# An antibody Fv against an expansin-like CBD domain

The target was an expansin-like CBD domain-containing protein from Actinomycetes.

Target sequence: MRYTMNGIPGLNRLTVISNSRWPVKQVSIKGTNTGWLPMLRDVGMTFTTAALLEGQALSIKVVDTHDRTVTSNDVFPANWSFGQTATAPGF

Starting Fv, numbered sequentially along each chain: VH: EVQLVQSGAEVKKPGASVKVSCKASGYTFLLFPIYWVRQAPGQGLEWIGEIQALSGEANFNEKFKSRATLTVDTSTSTAYLELSSLRSEDTAVYYCARLPPLQYWGQGTLVTVSS VL: DIQMTQSPSSLSASVGDRVTITCKASQNVYKILAWFQQKPGKAPKGLIYSADYLDSGVPSRFSGSGSGTDFTLTISSLQPEDFATYYCQQLWIVPRTFGQGTKVEIK

In silico complex, binder last:
Amino acid sequence: MRYTMNGIPGLNRLTVISNSRWPVKQVSIKGTNTGWLPMLRDVGMTFTTAALLEGQALSIKVVDTHDRTVTSNDVFPANWSFGQTATAPGF
Amino acid sequence: EVQLVQSGAEVKKPGASVKVSCKASGYTFLLFPIYWVRQAPGQGLEWIGEIQALSGEANFNEKFKSRATLTVDTSTSTAYLELSSLRSEDTAVYYCARLPPLQYWGQGTLVTVSS
Amino acid sequence: DIQMTQSPSSLSASVGDRVTITCKASQNVYKILAWFQQKPGKAPKGLIYSADYLDSGVPSRFSGSGSGTDFTLTISSLQPEDFATYYCQQLWIVPRTFGQGTKVEIK
């Protein structure tokens, strides 16, 4: 899995490059001070949330259209910045 | 353009309930939470709670948790605050807001609780 | 709960003055802090969020700084339209508490 976080504070735009054979169905994000937040698909493989995530390590959960799940725990460290790319094991 | 339009002023007796609406337009309603804030006459701002439009999950200031209900109707892009067991100290202007980025506030709803 | 304490509670200044308002959090809120302006009889207006990010359409004379527990709002050259009450709010944890406000008056 390859993730790129773009946007501005309070408008996070996550690009997800999945290795799944099947399309991505749902993406959720979790910060240190949040529960799992479902993200809204914007365009293609870009997903958005209006949560304030700065200063938090971020975990990402991806579900494909065959209900297979990959969870990338703390894939962004707490000191992440917009424009950063992170990688994790795939499906 | 982004607008948050609230329901009109209300006068209530102690022990009653009030329901304030906040109709959003001009943006993707599901993307942003709606915040509720009140301001008593001559006082500062007090955060009541927030609701995630996408999930319907709400978080509250503990002070209001037993008396406040937050809901959304995604088909009408409208958020609601209901406050029960009203007292005179609940007299305030109630605001809805979309925060952040690009902050937008409703015009406020005066709720007067009088005996 | 995180308490937010603003200083000063009120101030008088002249047009063109540099105005500084401080906000202190009782616990670390990182940079998850916003500043608002409110004029009498009107809804609050957002100025700054994430401690130092200027909201769209806000004049560049407004700036914010700080992280952790100590935050500052600065107006580099006070204008007649800047008479208002200013609030900070932490958005780090629930409840999302406000400071008590700082009233800025013209001298």

Every structure and change in binding described here was predicted, not measured.

## CDR-H1 and the contacts around target P9

The first candidate combined heavy-chain L30Y with light-chain Y53N. L30 had no steady contact, while Y53 lay against target I8 and P9. The variant was predicted to bind far less avidly than the starting design, which remained the working design. It could not be placed reliably on the target. Losing an aromatic face beside proline may have mattered, though the replacements were not tested separately.

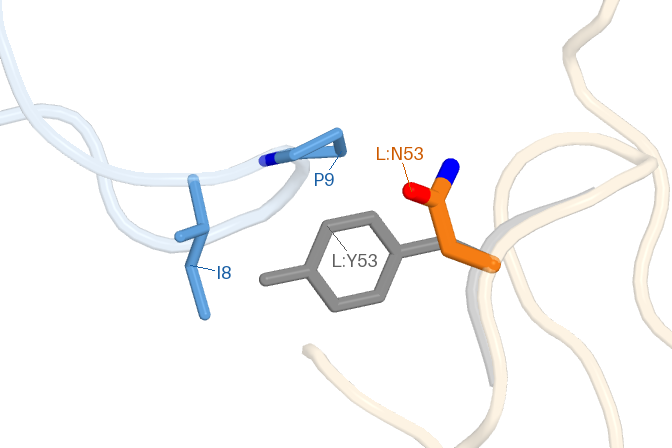
Light-chain Y53N overlaid on the earlier pose near target I8 and P9, with the old side chain gray, the new one orange and target residues blue. Only one of the repeated predictions is pictured each time, with dashes for its possible hydrogen bonds; the description keeps to bonds found in a majority of the models.

Next came heavy-chain L31F with light-chain Y49K and Y53N. L31 rested on target L11, T48 and T49; framework residue Y49 touched P9, and Y53 touched I8 and P9. The computed verdict on binding was much worse. No dependable complex emerged, perhaps because both rings beside P9 had given way to polar groups.

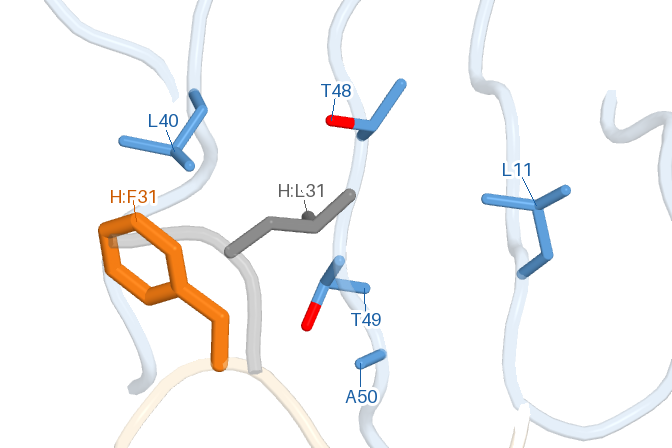
Heavy-chain L31F with target L11, L40, T48, T49 and A50.

Heavy-chain L31Y and light-chain Y49W enlarged the residues facing the target's L11 patch and P9, respectively. Judged against the working design, the modelled hold was far looser. The binding arrangement was uncertain, and either larger ring might have crowded its site.

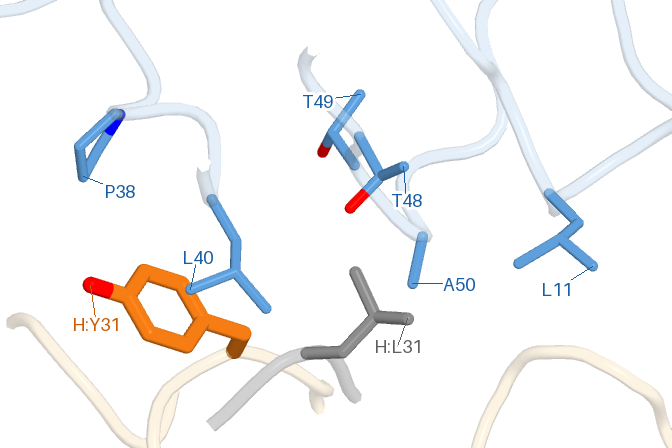
Heavy-chain L31Y with target L11, P38, L40 and T48 to A50.

Another candidate joined heavy-chain P101L to light-chain D55M and V94I. Only P101 had steady contacts, with target I8, G10 and L11. The predicted complex was much looser and had no trustworthy geometry, so contacts could not reveal which replacement was responsible.

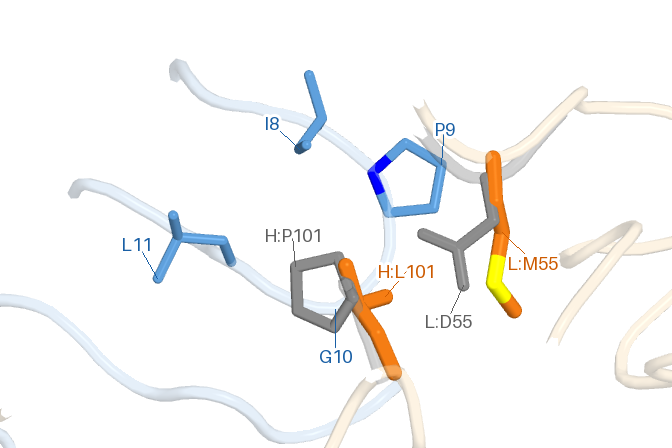
Heavy-chain P101L and light-chain D55M overlaid on the earlier pose, beside target I8 to L11.

## The light-chain edge and CDR-H2

Light-chain V29I and I93K altered a valine with no steady contact and an isoleucine that only grazed target N33. With both present, the hold was expected to tighten, and this became the working design. K93 settled against N33, while I29 still made no steady contact. Heavy-chain Q52 also gained target L37, and light-chain Y30 gained G55. A flexible lysine may suit the polar asparagine better than isoleucine does, although I29 could have helped by adjusting its loop.

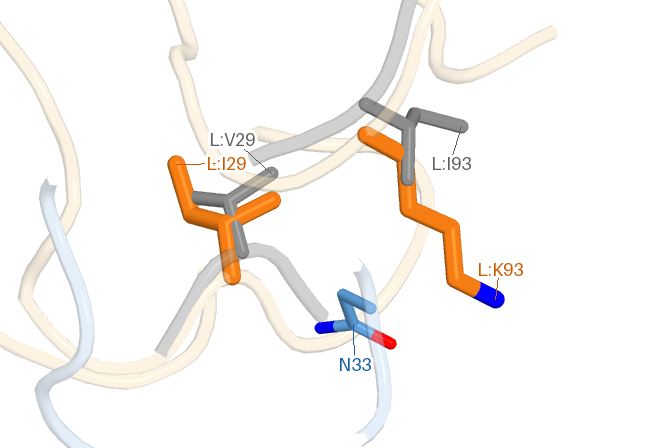
Light-chain I93K and V29I, shown with target N33.

Heavy-chain L30T, F32L and L54R were then tried with light-chain K93R. In the working design, L30 touched target L40, F32 touched A50, L54 touched P38 and L40, and K93 touched N33. This binder was predicted to bind far less avidly. Its position was unresolved; shrinking two nonpolar residues and charging a third plausibly weakened the hydrophobic contact.

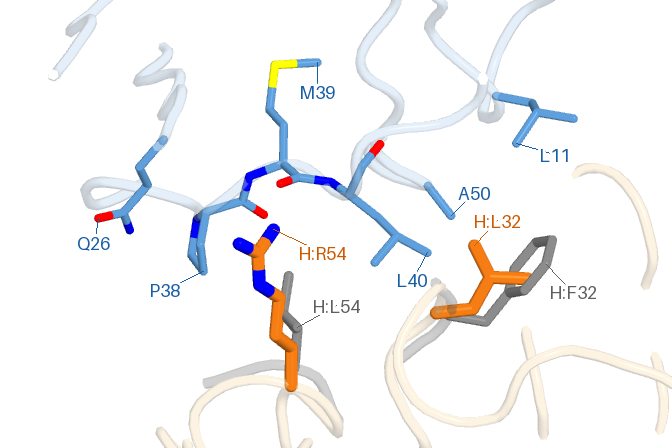
Heavy-chain L54R and F32L overlaid on the earlier pose, with target L11, Q26, P38 to L40 and A50.

Heavy-chain Q52R, L54E and S55G all fell in CDR-H2, where Q52 met target L37, L54 met P38 and L40, and S55 met P38. Computed binding worsened sharply, with no credible placement. Charged groups are costly to bury against leucine and proline, which may explain the result.

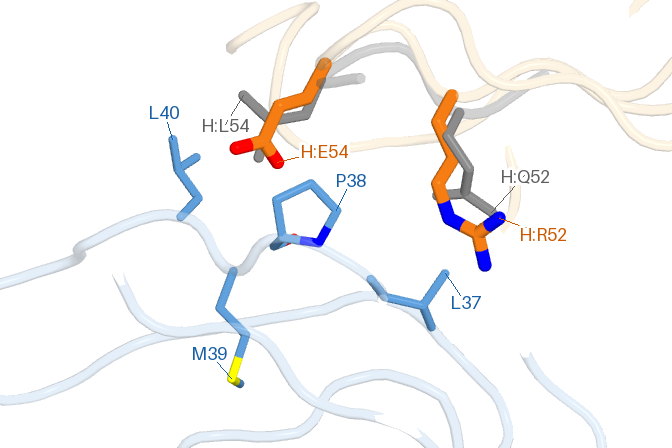
Heavy-chain L54E and Q52R overlaid on the earlier pose, beside target L37 to L40.

## The heavy-chain loops around target L11 and A50

Heavy-chain L31F returned alongside heavy-chain P100T and light-chain Y49D. L31 covered target L11 and T48 to A50, P100 brushed G10, and Y49 leaned on P9. Against the working design, the predicted grip was far looser. No convincing complex formed in the model. Aspartate would offer P9 little nonpolar surface, though the other replacements may have contributed.

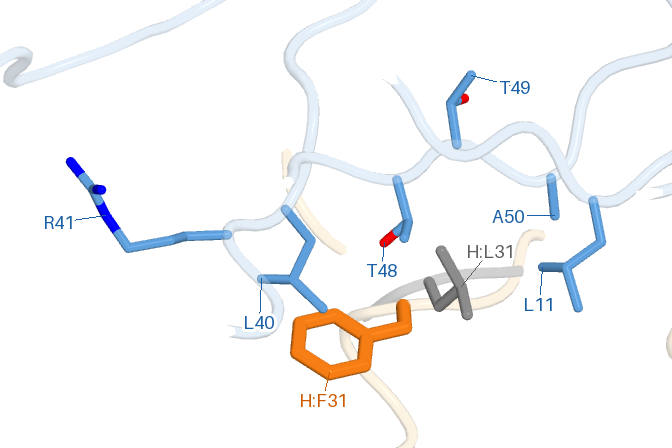
Heavy-chain L31F overlaid on the earlier pose, with target L11, L40, R41 and T48 to A50.

The next candidate carried heavy-chain L54T and P101I with light-chain Y49G. L54 had touched target P38 and L40, P101 had touched G10 and L11, and Y49 had touched P9. The modelled complex was looser. T54 only skimmed P38, I101 retained just G10, and G49 had no steady partner. Light-chain Y53 also lost P9. Reduced nonpolar contact across all three sites was the likely cause.

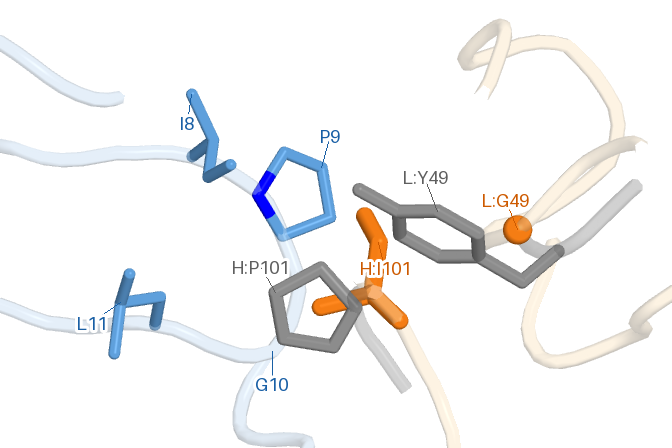
Heavy-chain P101I and light-chain Y49G beside target I8 to L11.

Heavy-chain F32D and P33I were combined with light-chain Y30W and L91K. F32 rested on target A50, which P33 grazed; Y30 met G55, and L91 met L52. With these replacements, the hold was expected to loosen greatly. The orientation was uncertain, possibly because two charges had entered nonpolar contacts.

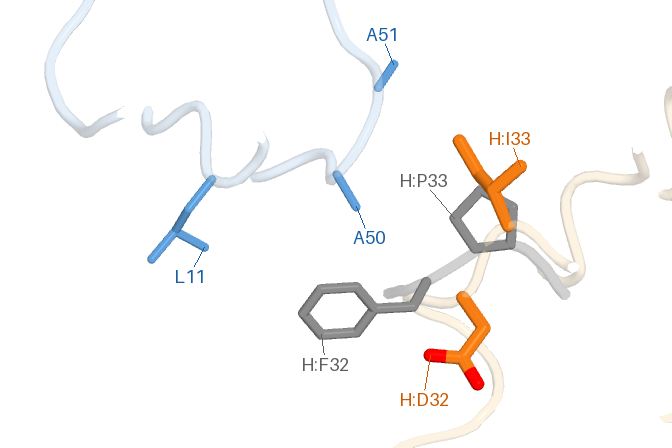
Heavy-chain P33I and F32D with target L11, A50 and A51.

Heavy-chain F32R, Q52S, S55N and P101N changed residues touching, in order, target A50, L37, P38, and the G10 and L11 pair. The binder was predicted to bind far less avidly than the working design and could not be positioned with confidence. Arginine and asparagine may have been poor substitutes for the nonpolar F32 and P101.

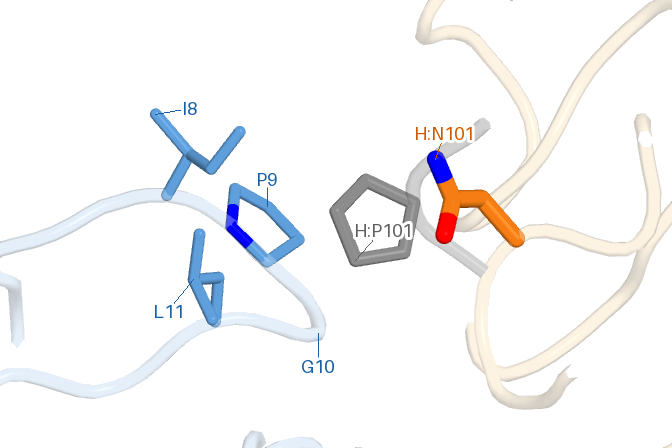
Heavy-chain P101N overlaid on the earlier pose, beside target I8 to L11.

Heavy-chain L31T was paired with light-chain Y53N, replacing the leucine on target L11 and T48 to A50 and the tyrosine on I8 and P9. The computed verdict was again much worse, without a reliable complex. Both replacements removed nonpolar surface. Y53N had now appeared in three candidates with large predicted losses, though never alone.

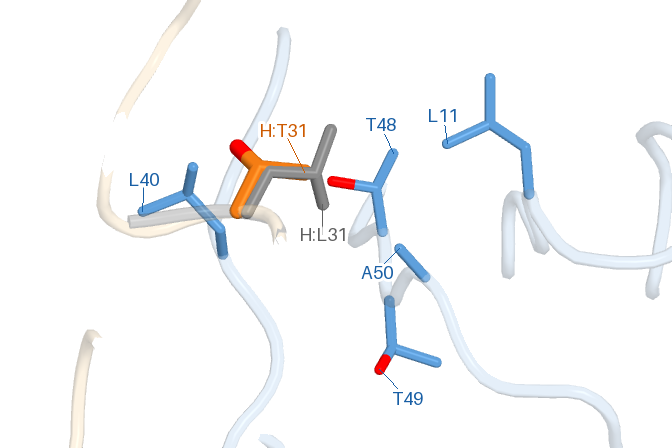
Heavy-chain L31T overlaid on the earlier pose, with target L11, L40 and T48 to A50.

## CDR-L1, CDR-H3 and their neighbors

Heavy-chain P101L was tried again, now with light-chain Y30N and I32T. P101 contacted target G10 and L11, Y30 contacted G55, and I32 contacted L52. The predicted hold was firmer, and all three were carried into the working design. L101 and T32 kept their partners, N30 lightly touched E54 and G55, and heavy-chain P100 gained A50. Smaller CDR-L1 residues or a more flexible CDR-H3 may have let the surfaces settle together. P101L had also appeared in a large predicted loss, so its effect could not be judged apart from its context.

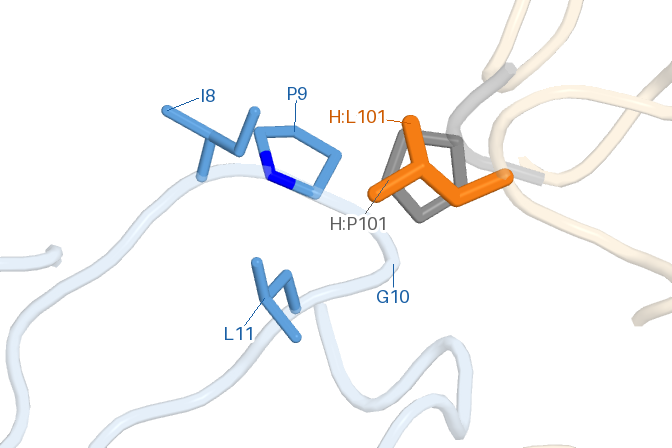
Heavy-chain P101L beside target I8 to L11.

Heavy-chain L54I came with light-chain N30F and Y49N. L54 spanned target P38 to L40, N30 brushed E54 and G55, and Y49 lay on P9. The modelled complex was far looser. N49 formed a hydrogen bond to the P9 backbone, but I54 lost M39 and F30 found no steady partner. Heavy-chain S55 lost P38, and L101 lost G10 and L11. The new bond apparently could not offset the wider loss of fit.

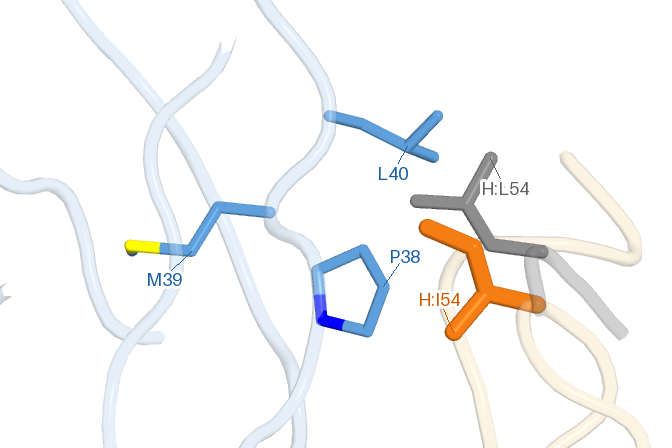
Heavy-chain L54I beside target P38, M39 and L40.

Heavy-chain F32I and L54F changed the residues on target A50 and on P38 to L40, respectively. With this pair, the hold was expected to loosen severely, and no dependable arrangement emerged. Both replacements were hydrophobic, suggesting that shape mattered at one or both sites.

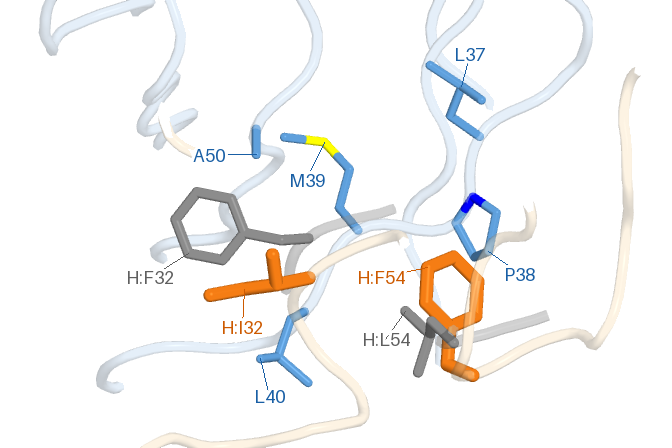
Heavy-chain L54F and F32I overlaid on the earlier pose, with target L37 to L40 and A50.

Heavy-chain L54R and S55Y were joined by light-chain L91F. L54 covered target P38 to L40, S55 touched P38, and L91 touched L52. This binder was predicted to bind far less avidly, and its placement was unclear. All three side chains grew, so crowding was plausible, as was a penalty for burying arginine.

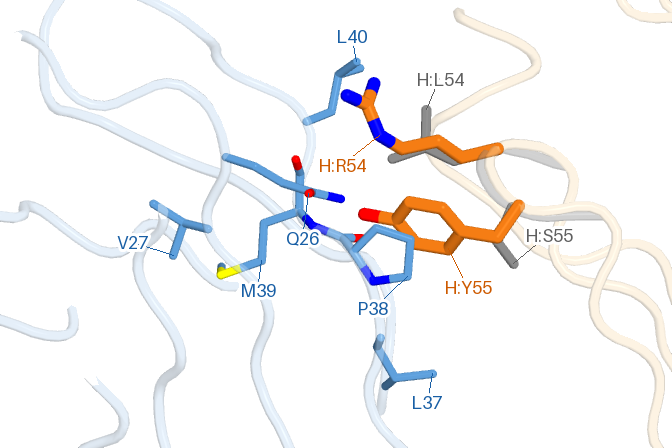
Heavy-chain S55Y and L54R overlaid on the earlier pose, with target Q26, V27 and L37 to L40.

Heavy-chain T28W, L31H, P100I and L101S came next. T28 grazed target L40, L31 met T48 and T49, P100 met A50 and L52, and L101 met G10 and L11. Computed binding worsened greatly. Yet W28 rested on L40, I100 added G10, and heavy-chain F32 gained L11. H31 added L40 and A50, with hydrogen bonds to T48 and the A50 backbone. Against these gains, S101 only brushed P9 to L11, and light-chain Y49 lost P9. The contacts did not clearly explain so large a loss.

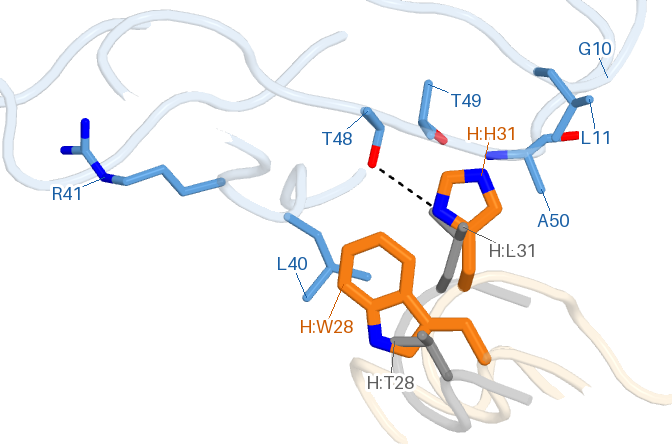
Heavy-chain L31H and T28W with target G10, L11, L40, R41 and T48 to A50.

Heavy-chain A53S and Q103E were combined with light-chain D52S and V94I. None of the old residues had a steady target contact. Judged against the working design, the modelled hold was firmer, and all four were kept. The new residues made no steady contacts either, but heavy-chain F32 gained target L11 while L101 lost G10 and L11. An indirect shift of the loops was possible; the contacts alone did not explain the gain.

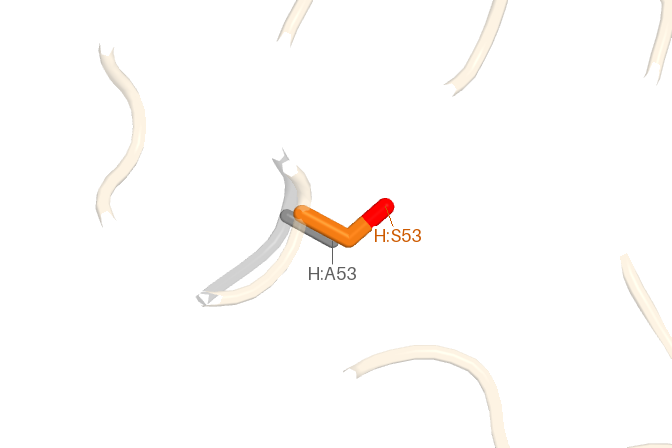
Heavy-chain A53S, with no target residue near enough to be drawn.

## The whole interface

That candidate was the best overall, with a confidently modelled interface and far better predicted binding than the start. It carried heavy-chain A53S, P101L and Q103E, and light-chain V29I, Y30N, I32T, D52S, I93K and V94I.

Final sequence: VH: EVQLVQSGAEVKKPGASVKVSCKASGYTFLLFPIYWVRQAPGQGLEWIGEIQSLSGEANFNEKFKSRATLTVDTSTSTAYLELSSLRSEDTAVYYCARLPLLEYWGQGTLVTVSS VL: DIQMTQSPSSLSASVGDRVTITCKASQNINKTLAWFQQKPGKAPKGLIYSASYLDSGVPSRFSGSGSGTDFTLTISSLQPEDFATYYCQQLWKIPRTFGQGTKVEIK

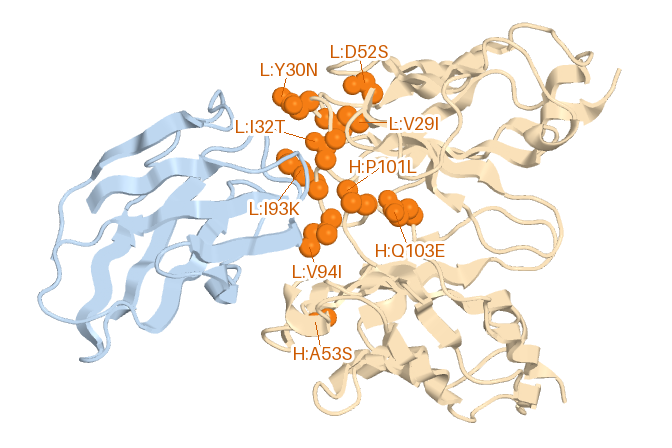
The final complex, with the target pale blue, the binder pale orange and side chains that differ from the start as orange spheres.

The predictions favored a closely fitted, largely nonpolar center, although no replacement was tested alone. On the heavy chain, that meant leucine at 31 against target T48 to A50, phenylalanine at 32 against L11 and A50, and compact proline at 100 against G10 and A50 to L52. Leucine at 54 covered P38 and L40, with a small serine at 55 beside it.

On the light chain, they favored L91 and T32 against target L52, and aromatic Y53 against P9. Y49 also seemed worth keeping, despite having no listed contact in the final model. At the polar edge, K93 met target N33, while W92, never varied, hydrogen-bonded to N33 through backbone and covered G55 and Q56.

The predictions disfavored candidates that put charge into the nonpolar contacts, removed the tyrosines near target P9, or resized or reshaped heavy-chain 31, 32 and 54. Extra hydrogen bonds did not guarantee better predicted binding. The favored candidates left those central residues intact and mostly adjusted the positions around them.